Interviewer: The target is a peptidoglycan-binding protein from an unclassified Ruegeria.

Target sequence: MTKRTAAEDKARNEEVGLQLDQPTRQRVEETLTRLGYDAGPSDGVFDDRTRTAIRGFQKEWHFVETGYLDEVTFVRLLAIGIY

Starting antibody, heavy chain (HC) and light chain (LC), each numbered sequentially: VH: QVQLQQSGPGLVKPSGTLSLTCAVSGASLSDWQLWSWVRQSPGRGLEWIGGILLGRYTLYSPSLKSRVTMSVDQPKNQFSLHLTSVTAADTAVYYCARRDENDAYWGQGTLVTVSS VL: DIQLTQSPSSLSVSVGDRVTITCRASQAIGYILAWYQQKPGKAPKLLLYAVDKLQSGVPSRFSGSGSGTDFTLTISSLQPEDFATYYCQHNDEHIFFGGGTKVEIK

Here is the predicted structure of the unmutated complex.
Amino acid sequence: MTKRTAAEDKARNEEVGLQLDQPTRQRVEETLTRLGYDAGPSDGVFDDRTRTAIRGFQKEWHFVETGYLDEVTFVRLLAIGIY
Amino acid sequence: QVQLQQSGPGLVKPSGTLSLTCAVSGASLSDWQLWSWVRQSPGRGLEWIGGILLGRYTLYSPSLKSRVTMSVDQPKNQFSLHLTSVTAADTAVYYCARRDENDAYWGQGTLVTVSS
Amino acid sequence: DIQLTQSPSSLSVSVGDRVTITCRASQAIGYILAWYQQKPGKAPKLLLYAVDKLQSGVPSRFSGSGSGTDFTLTISSLQPEDFATYYCQHNDEHIFFGGGTKVEIK
Repeated sequence: MTKRTAAEDKARNEEVGLQLDQPTRQRVEETLTRLGYDAGPSDGVFDDRTRTAIRGFQKEWHFVETGYLDEVTFVRLLAIGIY
Repeated sequence: QVQLQQSGPGLVKPSGTLSLTCAVSGASLSDWQLWSWVRQSPGRGLEWIGGILLGRYTLYSPSLKSRVTMSVDQPKNQFSLHLTSVTAADTAVYYCARRDENDAYWGQGTLVTVSS
Repeated sequence: DIQLTQSPSSLSVSVGDRVTITCRASQAIGYILAWYQQKPGKAPKLLLYAVDKLQSGVPSRFSGSGSGTDFTLTISSLQPEDFATYYCQHNDEHIFFGGGTKVEIK
């Protein structure tokens, strides 16, 4: 998909607003990888594989599948990523 | 060393509000850790109530979500539990706690009795 | 949600006995499973994490095993200080505890 929906735009803006630093982005990718999603390299750079992994996570946890870290998605990944 | 010190009243009247505070030393509430409240009733085991992530995000047990709030006092590095509309079923020992990937820290516990 | 069922709920044993406690999850939980020891009047103490990894300072007589839904805590030769209640725990975004197993002197 090359065109973002209004929900995706909103979620993208929420992700920007989190002001994630590189170590935090890396830990998000590591957490997605540990959960079995192909997030690409855990290098703190969110690429298309990262977006696909986030959508997969959102689908499994019954969130809106935007591929971006809205607050609900981010908090859930944070809690799981502790362990 | 991470240490958790609890404070708050041990007796609450029915329909009142249970309020407890956990003072943390040796770590920051803003760390990427879940700072939790857990309770243990005499006839039941351990029950997670909820927690705070990064000093700001709250997660609540679905069974208690309608009656629970938590707050953070950043300058004092303290977090608090507020449980409203209490009944005898809320009588328990309450702990604040943090569990890492390979370690766990617990407060000393506070027995809270809900009684007239 | 996930339920953790421990068995037995209690047992009476002697010093030197081999003790086995089980924890069964209502669905597969991978290996994010911990065991705690709790003595009366005290907070729980972490013994094992990630199924089989000993927390620092925990004696090697404690061991853990299991996968999927069935997990076991073993005490190879019970010592006097091991009389306590033991709990299993699983974490995801919520935290789940087993109902506990009381190990008491015969």

Designer: Every structure and outcome here is computed, and none is measured.

Interviewer: Round one is HC L54→M/L59→M with LC D92→G/E93→L. What do the original residues touch?

Designer: HC L54 rests on target F74 and L78, and HC L59 on V75. LC D92 grazes A79 and Y83, while LC E93 salt-bridges R76. The variant comes out far behind in the prediction, with no reliable pose. Removing both acids near R76 may contribute.

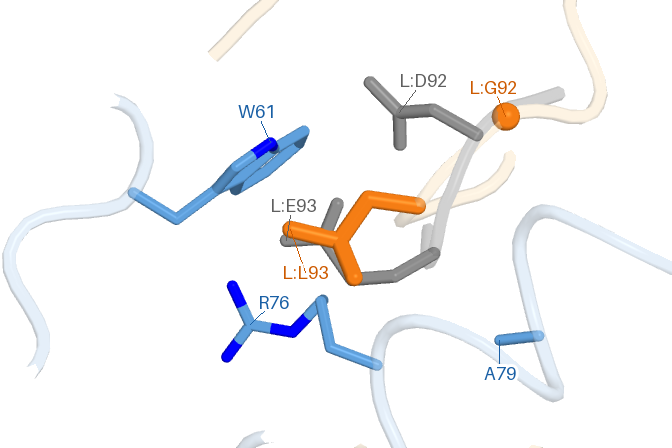
LC E93→L/D92→G overlaid on the earlier pose near target W61, R76 and A79, with old side chains gray, new ones orange and target residues blue. Each close-up shows one of several predicted models, with close polar atoms joined by dashes; the text counts only contacts that most of the models share.

Interviewer: What about HC L34→I/Y57→R?

Designer: HC L34 brushes target I82 and Y83; HC Y57 lies against E71 and V75. This ranks far lower and cannot be placed confidently. Arginine may suit the largely nonpolar patch around V75 poorly.

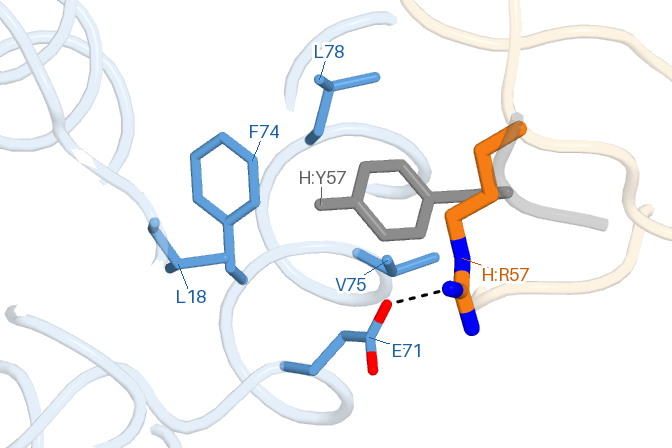
HC Y57→R beside target E71, F74 and V75.

Interviewer: And HC Y57→F/E101→R?

Designer: That same tyrosine changes, along with a glutamate that skims target I82. The pair is predicted to be helpful and becomes the incumbent. HC F57 adds target L18 and F74 to its contacts, plausibly fitting better without the hydroxyl. HC R101 packs against Y83 and hydrogen-bonds its backbone, despite the positive R34 nearby. Either mutation could be responsible.

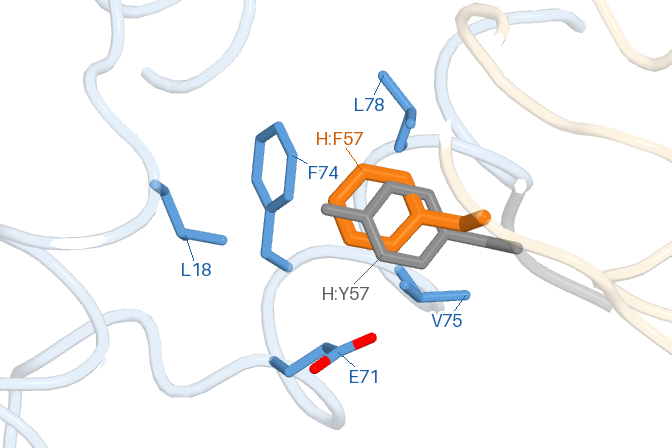
HC Y57→F among target L18, E71, F74 and V75.

Interviewer: Next is HC W32→L/Q33→A with LC N91→Y.

Designer: HC W32 covers target T24, R27, L78 and I82 and hydrogen-bonds the L78 backbone. HC Q33 grazes I82, and LC N91 touches and hydrogen-bonds Y83. The set comes out far ahead in the prediction and is carried forward. HC L32 keeps R27, L78 and I82, and LC Y91 lies against Y83. HC L53 and R99 gain I82, while HC R101 leaves Y83. Shedding tryptophan's bulk may let neighbors settle closer, though no mutation is isolated.

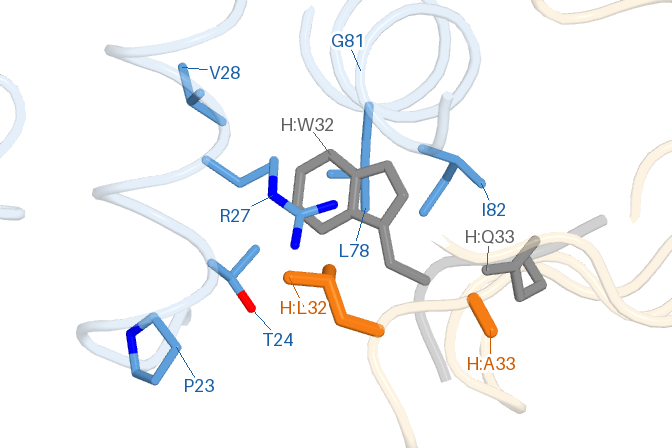
HC W32→L/Q33→A near target R27, L78 and I82.

Interviewer: How does HC L32→F with LC Y91→V fare?

Designer: It replaces the leucine on target R27, L78 and I82 and the tyrosine on Y83, and is computed to be strongly unfavorable. LC V91 still reaches Y83, but HC F32 and R99 lose I82, and HC R101 loses a salt bridge to E30. The ring may disturb neighboring packing.

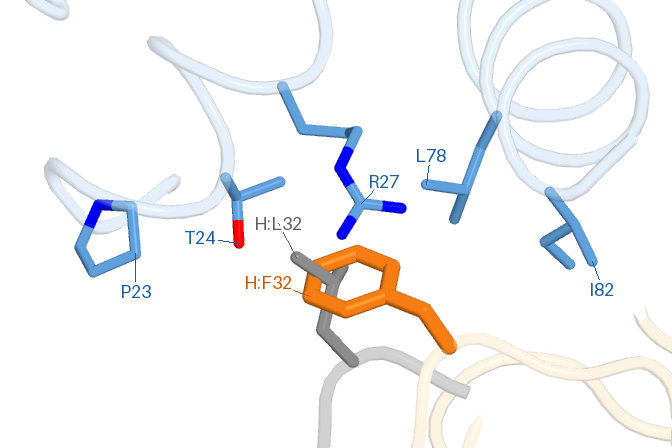
HC L32→F near target R27, L78 and I82.

Interviewer: Take HC L32→I/R56→K/D100→E with LC Y91→F.

Designer: Besides those same two positions, this alters HC R56, which hydrogen-bonds the target L18 backbone, and HC D100, which skims I82. It ranks much lower. HC E100 gains a salt bridge to R27 and LC F91 adds A79, but HC I32 loses L78 and HC K56 loses the hydrogen bond. Even conservative swaps apparently loosen the fit.

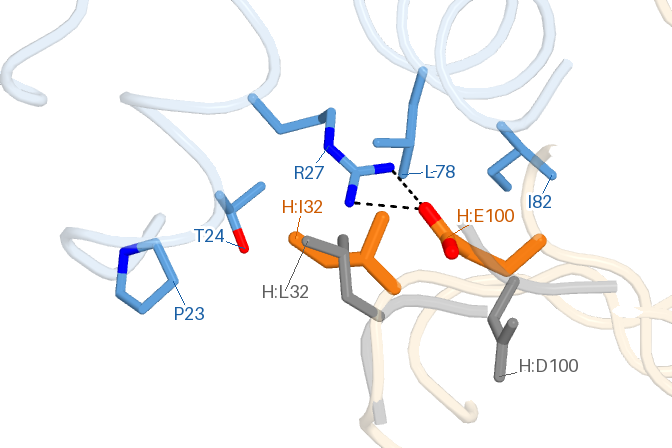
HC L32→I/D100→E beside target R27, L78 and I82.

Interviewer: What happens with HC L34→P/L53→F?

Designer: HC L34 hardly meets target I82, whereas HC L53 sits on V75, L78 and I82. These are expected to hurt badly, and no dependable pose emerges. Proline could distort the backbone, or phenylalanine could crowd the helix.

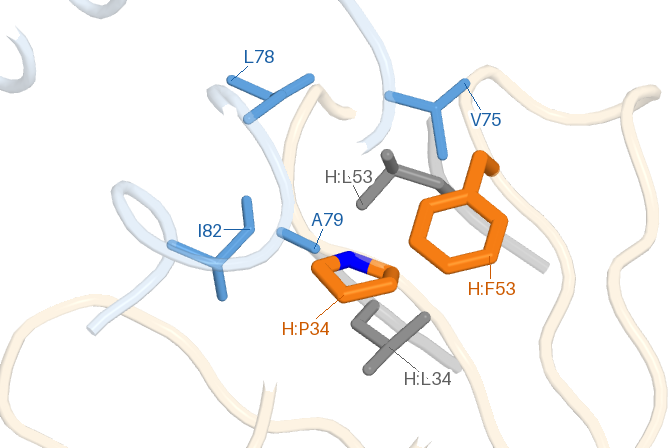
HC L53→F/L34→P overlaid on the earlier pose near target V75, L78 and I82.

Interviewer: Consider HC L54→W/R99→I with LC Q89→W.

Designer: HC L54 contacts target F74 and L78, HC R99 contacts I82 and Y83, and LC Q89 hydrogen-bonds Y83. The prediction puts this far behind. HC W54 adds L20 and T24, but the hydrogen bond goes, HC L32 loses I82 and HC F57 loses L18. Added bulk seems to displace existing contacts.

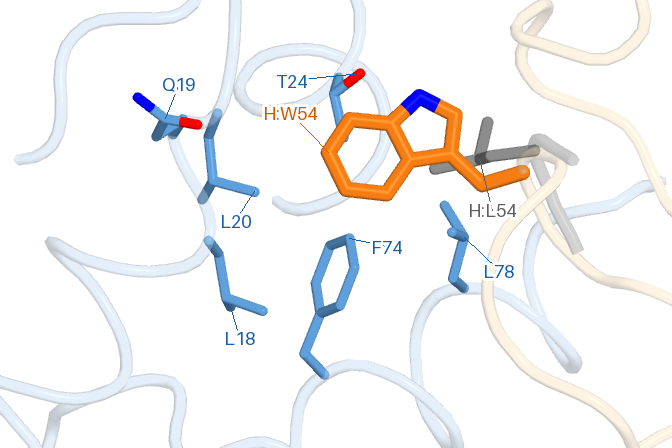
HC L54→W near target L20, T24, F74 and L78.

Interviewer: And HC L32→W/R56→P/D100→S with LC Y49→W?

Designer: The HC residues meet target R27, L78 and I82 and the L18 backbone; LC Y49, in the framework, touches Y83. The set is predicted to be very harmful. Both tryptophans keep their predecessors' partners, but HC P56 lets go of the target, a possible cause.

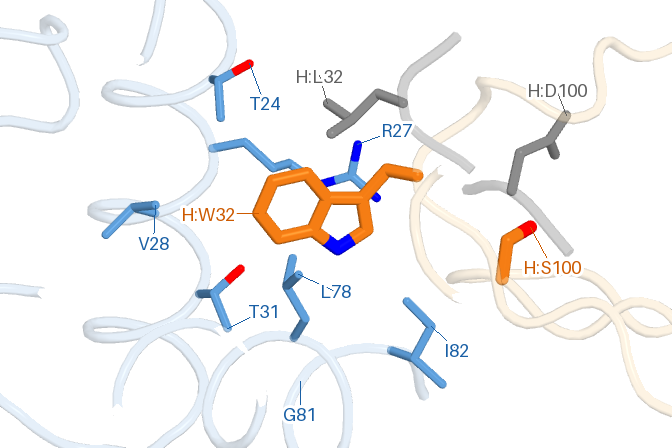
HC L32→W/D100→S near target R27, L78 and I82.

Interviewer: What of HC L32→D/L34→I/L59→F?

Designer: These leucines contact, respectively, target R27, L78 and I82; I82 faintly; and V75. The variant ranks far lower, and its pose shifts. HC D32 salt-bridges R27 but abandons L78 and I82, so a charge pair probably cannot replace that nonpolar packing.

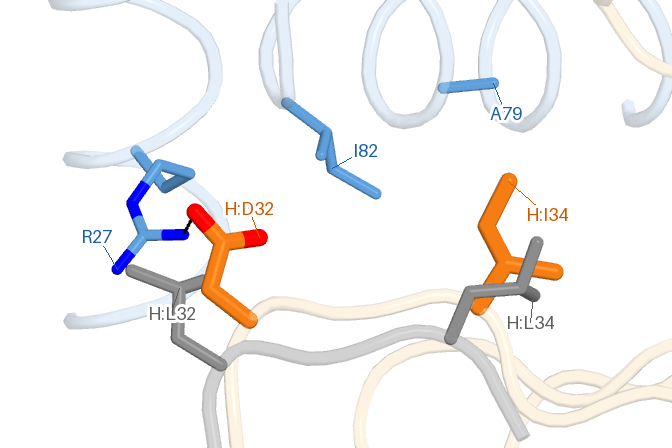
HC L32→D/L34→I near target R27, A79 and I82, with the old binder overlaid on the new pose.

Interviewer: Now HC R56→W with LC Q89→I/Y91→M/E93→W.

Designer: The old residues hydrogen-bond target L18 and Y83, pack against Y83 and salt-bridge R76. Replacing them is computed to be highly unfavorable, leaving no trustworthy pose. Losing three polar links together may be why.

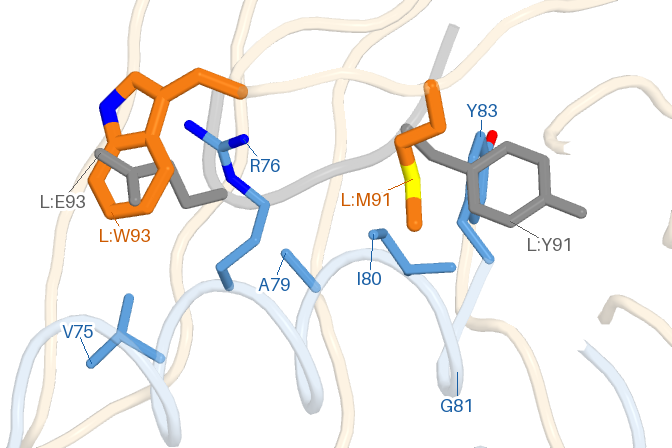
LC Y91→M/E93→W near target R76, A79 and Y83.

Interviewer: How about LC Y91→R/I95→V?

Designer: LC Y91 rests on target Y83, and LC I95 has no lasting contact. The pair comes out far behind in the prediction. LC R91 hydrogen-bonds the A79 and I80 backbones and touches more residues, yet HC L32 and R99 lose I82. That packing may matter more than the new bonds.

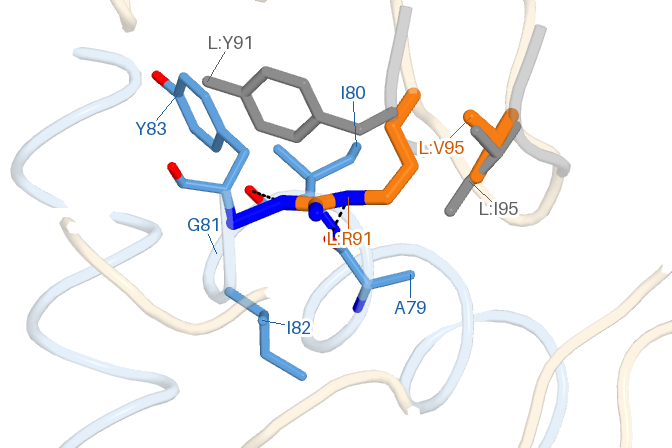
LC Y91→R/I95→V near target A79, I80, I82 and Y83.

Interviewer: Then LC G30→K/Y31→F/I32→L/H94→Y?

Designer: Only LC I32 has steady contacts, with target W61 and I80. The set ranks higher and becomes the incumbent. LC K30 salt-bridges E60 and lies on W61, LC F31 meets R34 and L35, LC L32 keeps I80, and LC Y94 stays clear. The R76 salt bridge passes from LC E93 to D92. The gain probably comes from the first light-chain loop reaching more surface.

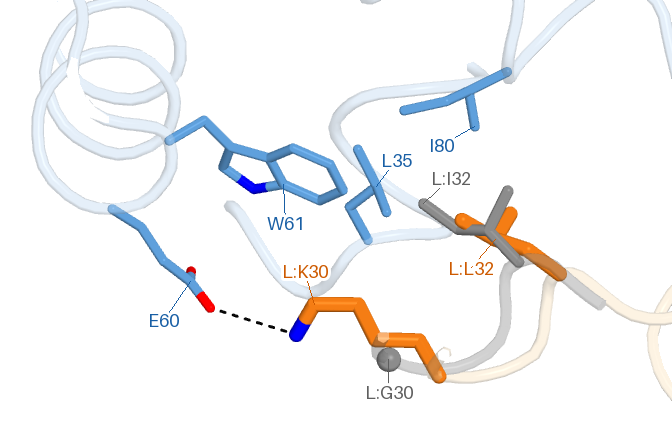
LC I32→L/G30→K near target E60, W61 and I80.

Interviewer: Next, HC R56→L/F57→M/R101→L with LC Q89→Y.

Designer: HC R56 bonds to target L18, and HC F57 covers L18, E71, F74 and V75. HC R101 lies along R27 and salt-bridges E30; LC Q89 now just grazes Y83. The change is expected to hurt greatly. The pose moves, HC M57 retains only V75, and both arginines' polar links vanish, likely removing anchors.

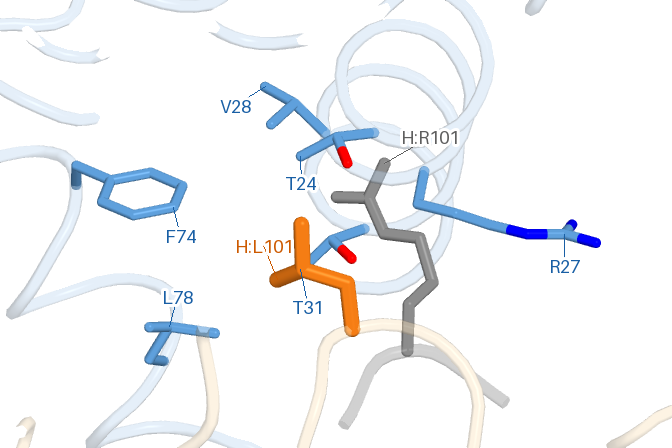
HC R101→L near target R27 and L78, with the old binder overlaid on the new pose.

Interviewer: And HC R99→P with LC K30→P/Y91→L?

Designer: HC R99 touches target I82 and Y83, LC K30 holds E60 and W61, and LC Y91 touches Y83. This ranks far lower. LC L91 keeps Y83, but HC P99 loses I82 and LC P30 loses both partners. Proline presumably lacks the reach and may strain these loops.

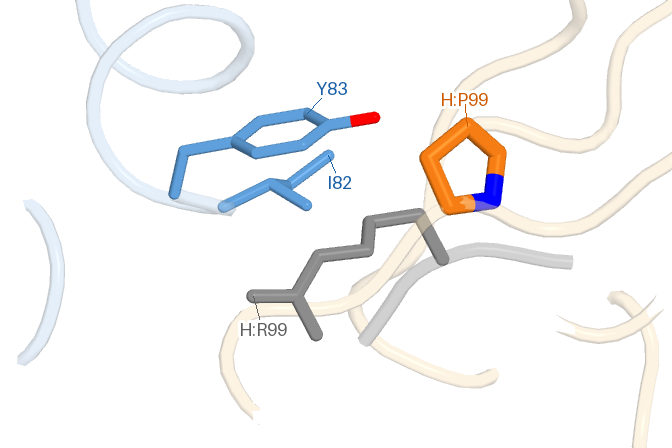
HC R99→P beside target I82 and Y83.

Interviewer: What about HC L32→Y/R101→P with LC Y91→V/I95→L?

Designer: The HC pair contacts target R27, E30, L78 and I82; the LC pair meets Y83, I95 only faintly. This is computed to be unfavorable, though not drastically. HC Y32 keeps its packing and hydrogen-bonds the L78 and I82 backbones, perhaps partly offsetting the E30 salt bridge lost with HC P101.

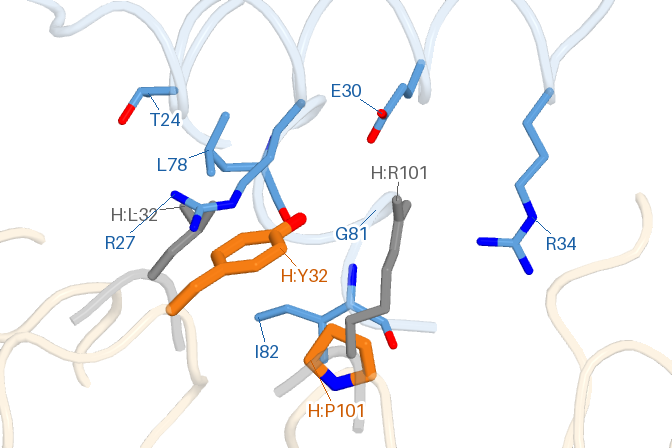
HC L32→Y/R101→P near target R27, E30, L78 and I82.

Interviewer: Take HC F57→E with LC L32→R/Y91→I/D92→E.

Designer: HC F57 occupies the patch around target F74. The LC residues touch I80, Y83 and R76 respectively, the last through a salt bridge. The set is predicted to be severely harmful, with no credible pose. Charges at two nonpolar contacts are a likely cause.

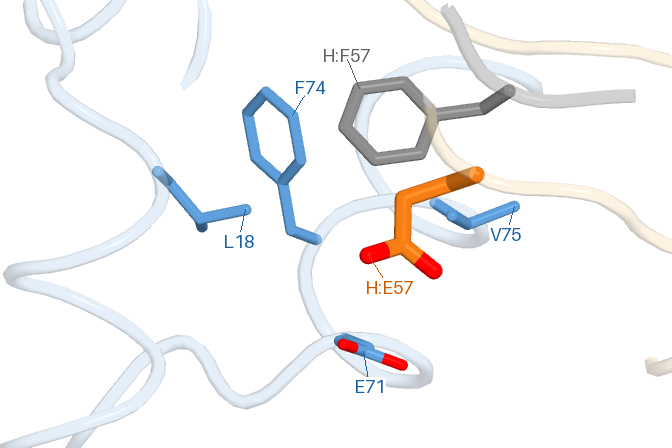
HC F57→E among target L18, E71, F74 and V75.

Interviewer: And HC L32→D/L34→T/R101→S with LC F31→I?

Designer: HC L32 and R101 together cover target R27, E30, L78 and I82, HC L34 skims I82, and LC F31 meets R34 and L35. The variant comes out far behind in the prediction, its placement uncertain. Smaller, mostly polar replacements probably strip away too much packing.

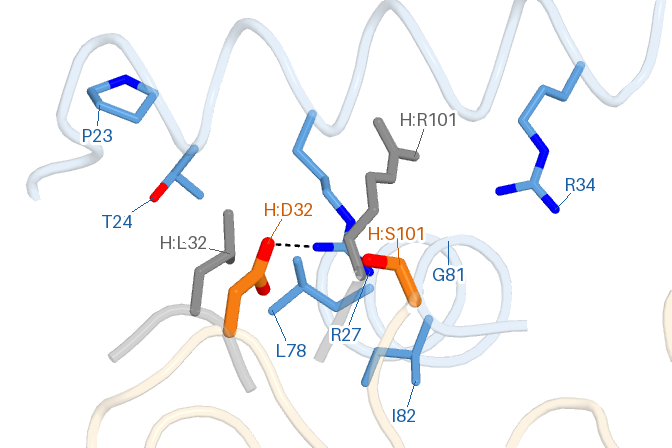
HC L32→D/R101→S near target R27, R34, L78 and I82.

Interviewer: Which design stands highest overall?

Designer: The one combining HC W32→L/Q33→A/Y57→F/E101→R with LC G30→K/Y31→F/I32→L/N91→Y/H94→Y. It ranks far above the start, and its predicted interface is confident.

Its sequence is: VH: QVQLQQSGPGLVKPSGTLSLTCAVSGASLSDLALWSWVRQSPGRGLEWIGGILLGRFTLYSPSLKSRVTMSVDQPKNQFSLHLTSVTAADTAVYYCARRDRNDAYWGQGTLVTVSS VL: DIQLTQSPSSLSVSVGDRVTITCRASQAIKFLLAWYQQKPGKAPKLLLYAVDKLQSGVPSRFSGSGSGTDFTLTISSLQPEDFATYYCQHYDEYIFFGGGTKVEIK

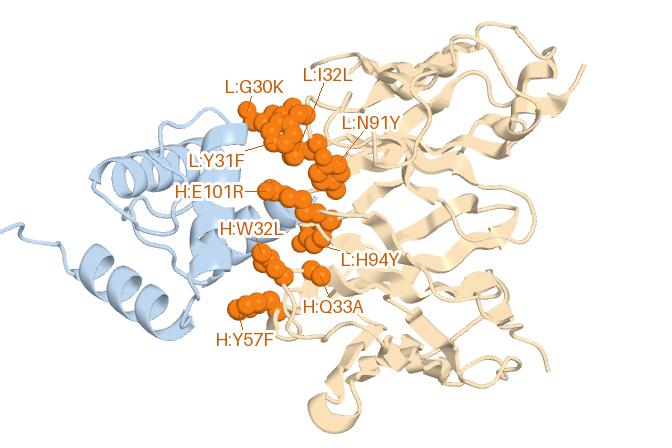
The whole final complex, with the target pale blue, the binder pale orange and side chains that differ from the start as orange spheres.

Interviewer: So what does this target want?

Designer: The predictions favor nonpolar packing over target F74, V75, L78 and I82, supplied by leucines at HC 32, 53, 54 and 59 and phenylalanine at HC 57. They favor LC Y91 and HC R99 against Y83, with LC F31 on L35 and LC L32 on I80. Around that core, HC R56 bonds to the L18 backbone, HC R101 pairs with E30, LC K30 with E60, and an acid at LC 92 or 93 with R76.

They disfavor charges or extra bulk at the nonpolar positions, prolines in the contact loops, and new contacts gained at the expense of L78 or I82. Since mutations always come in groups, each single-position preference remains an inference.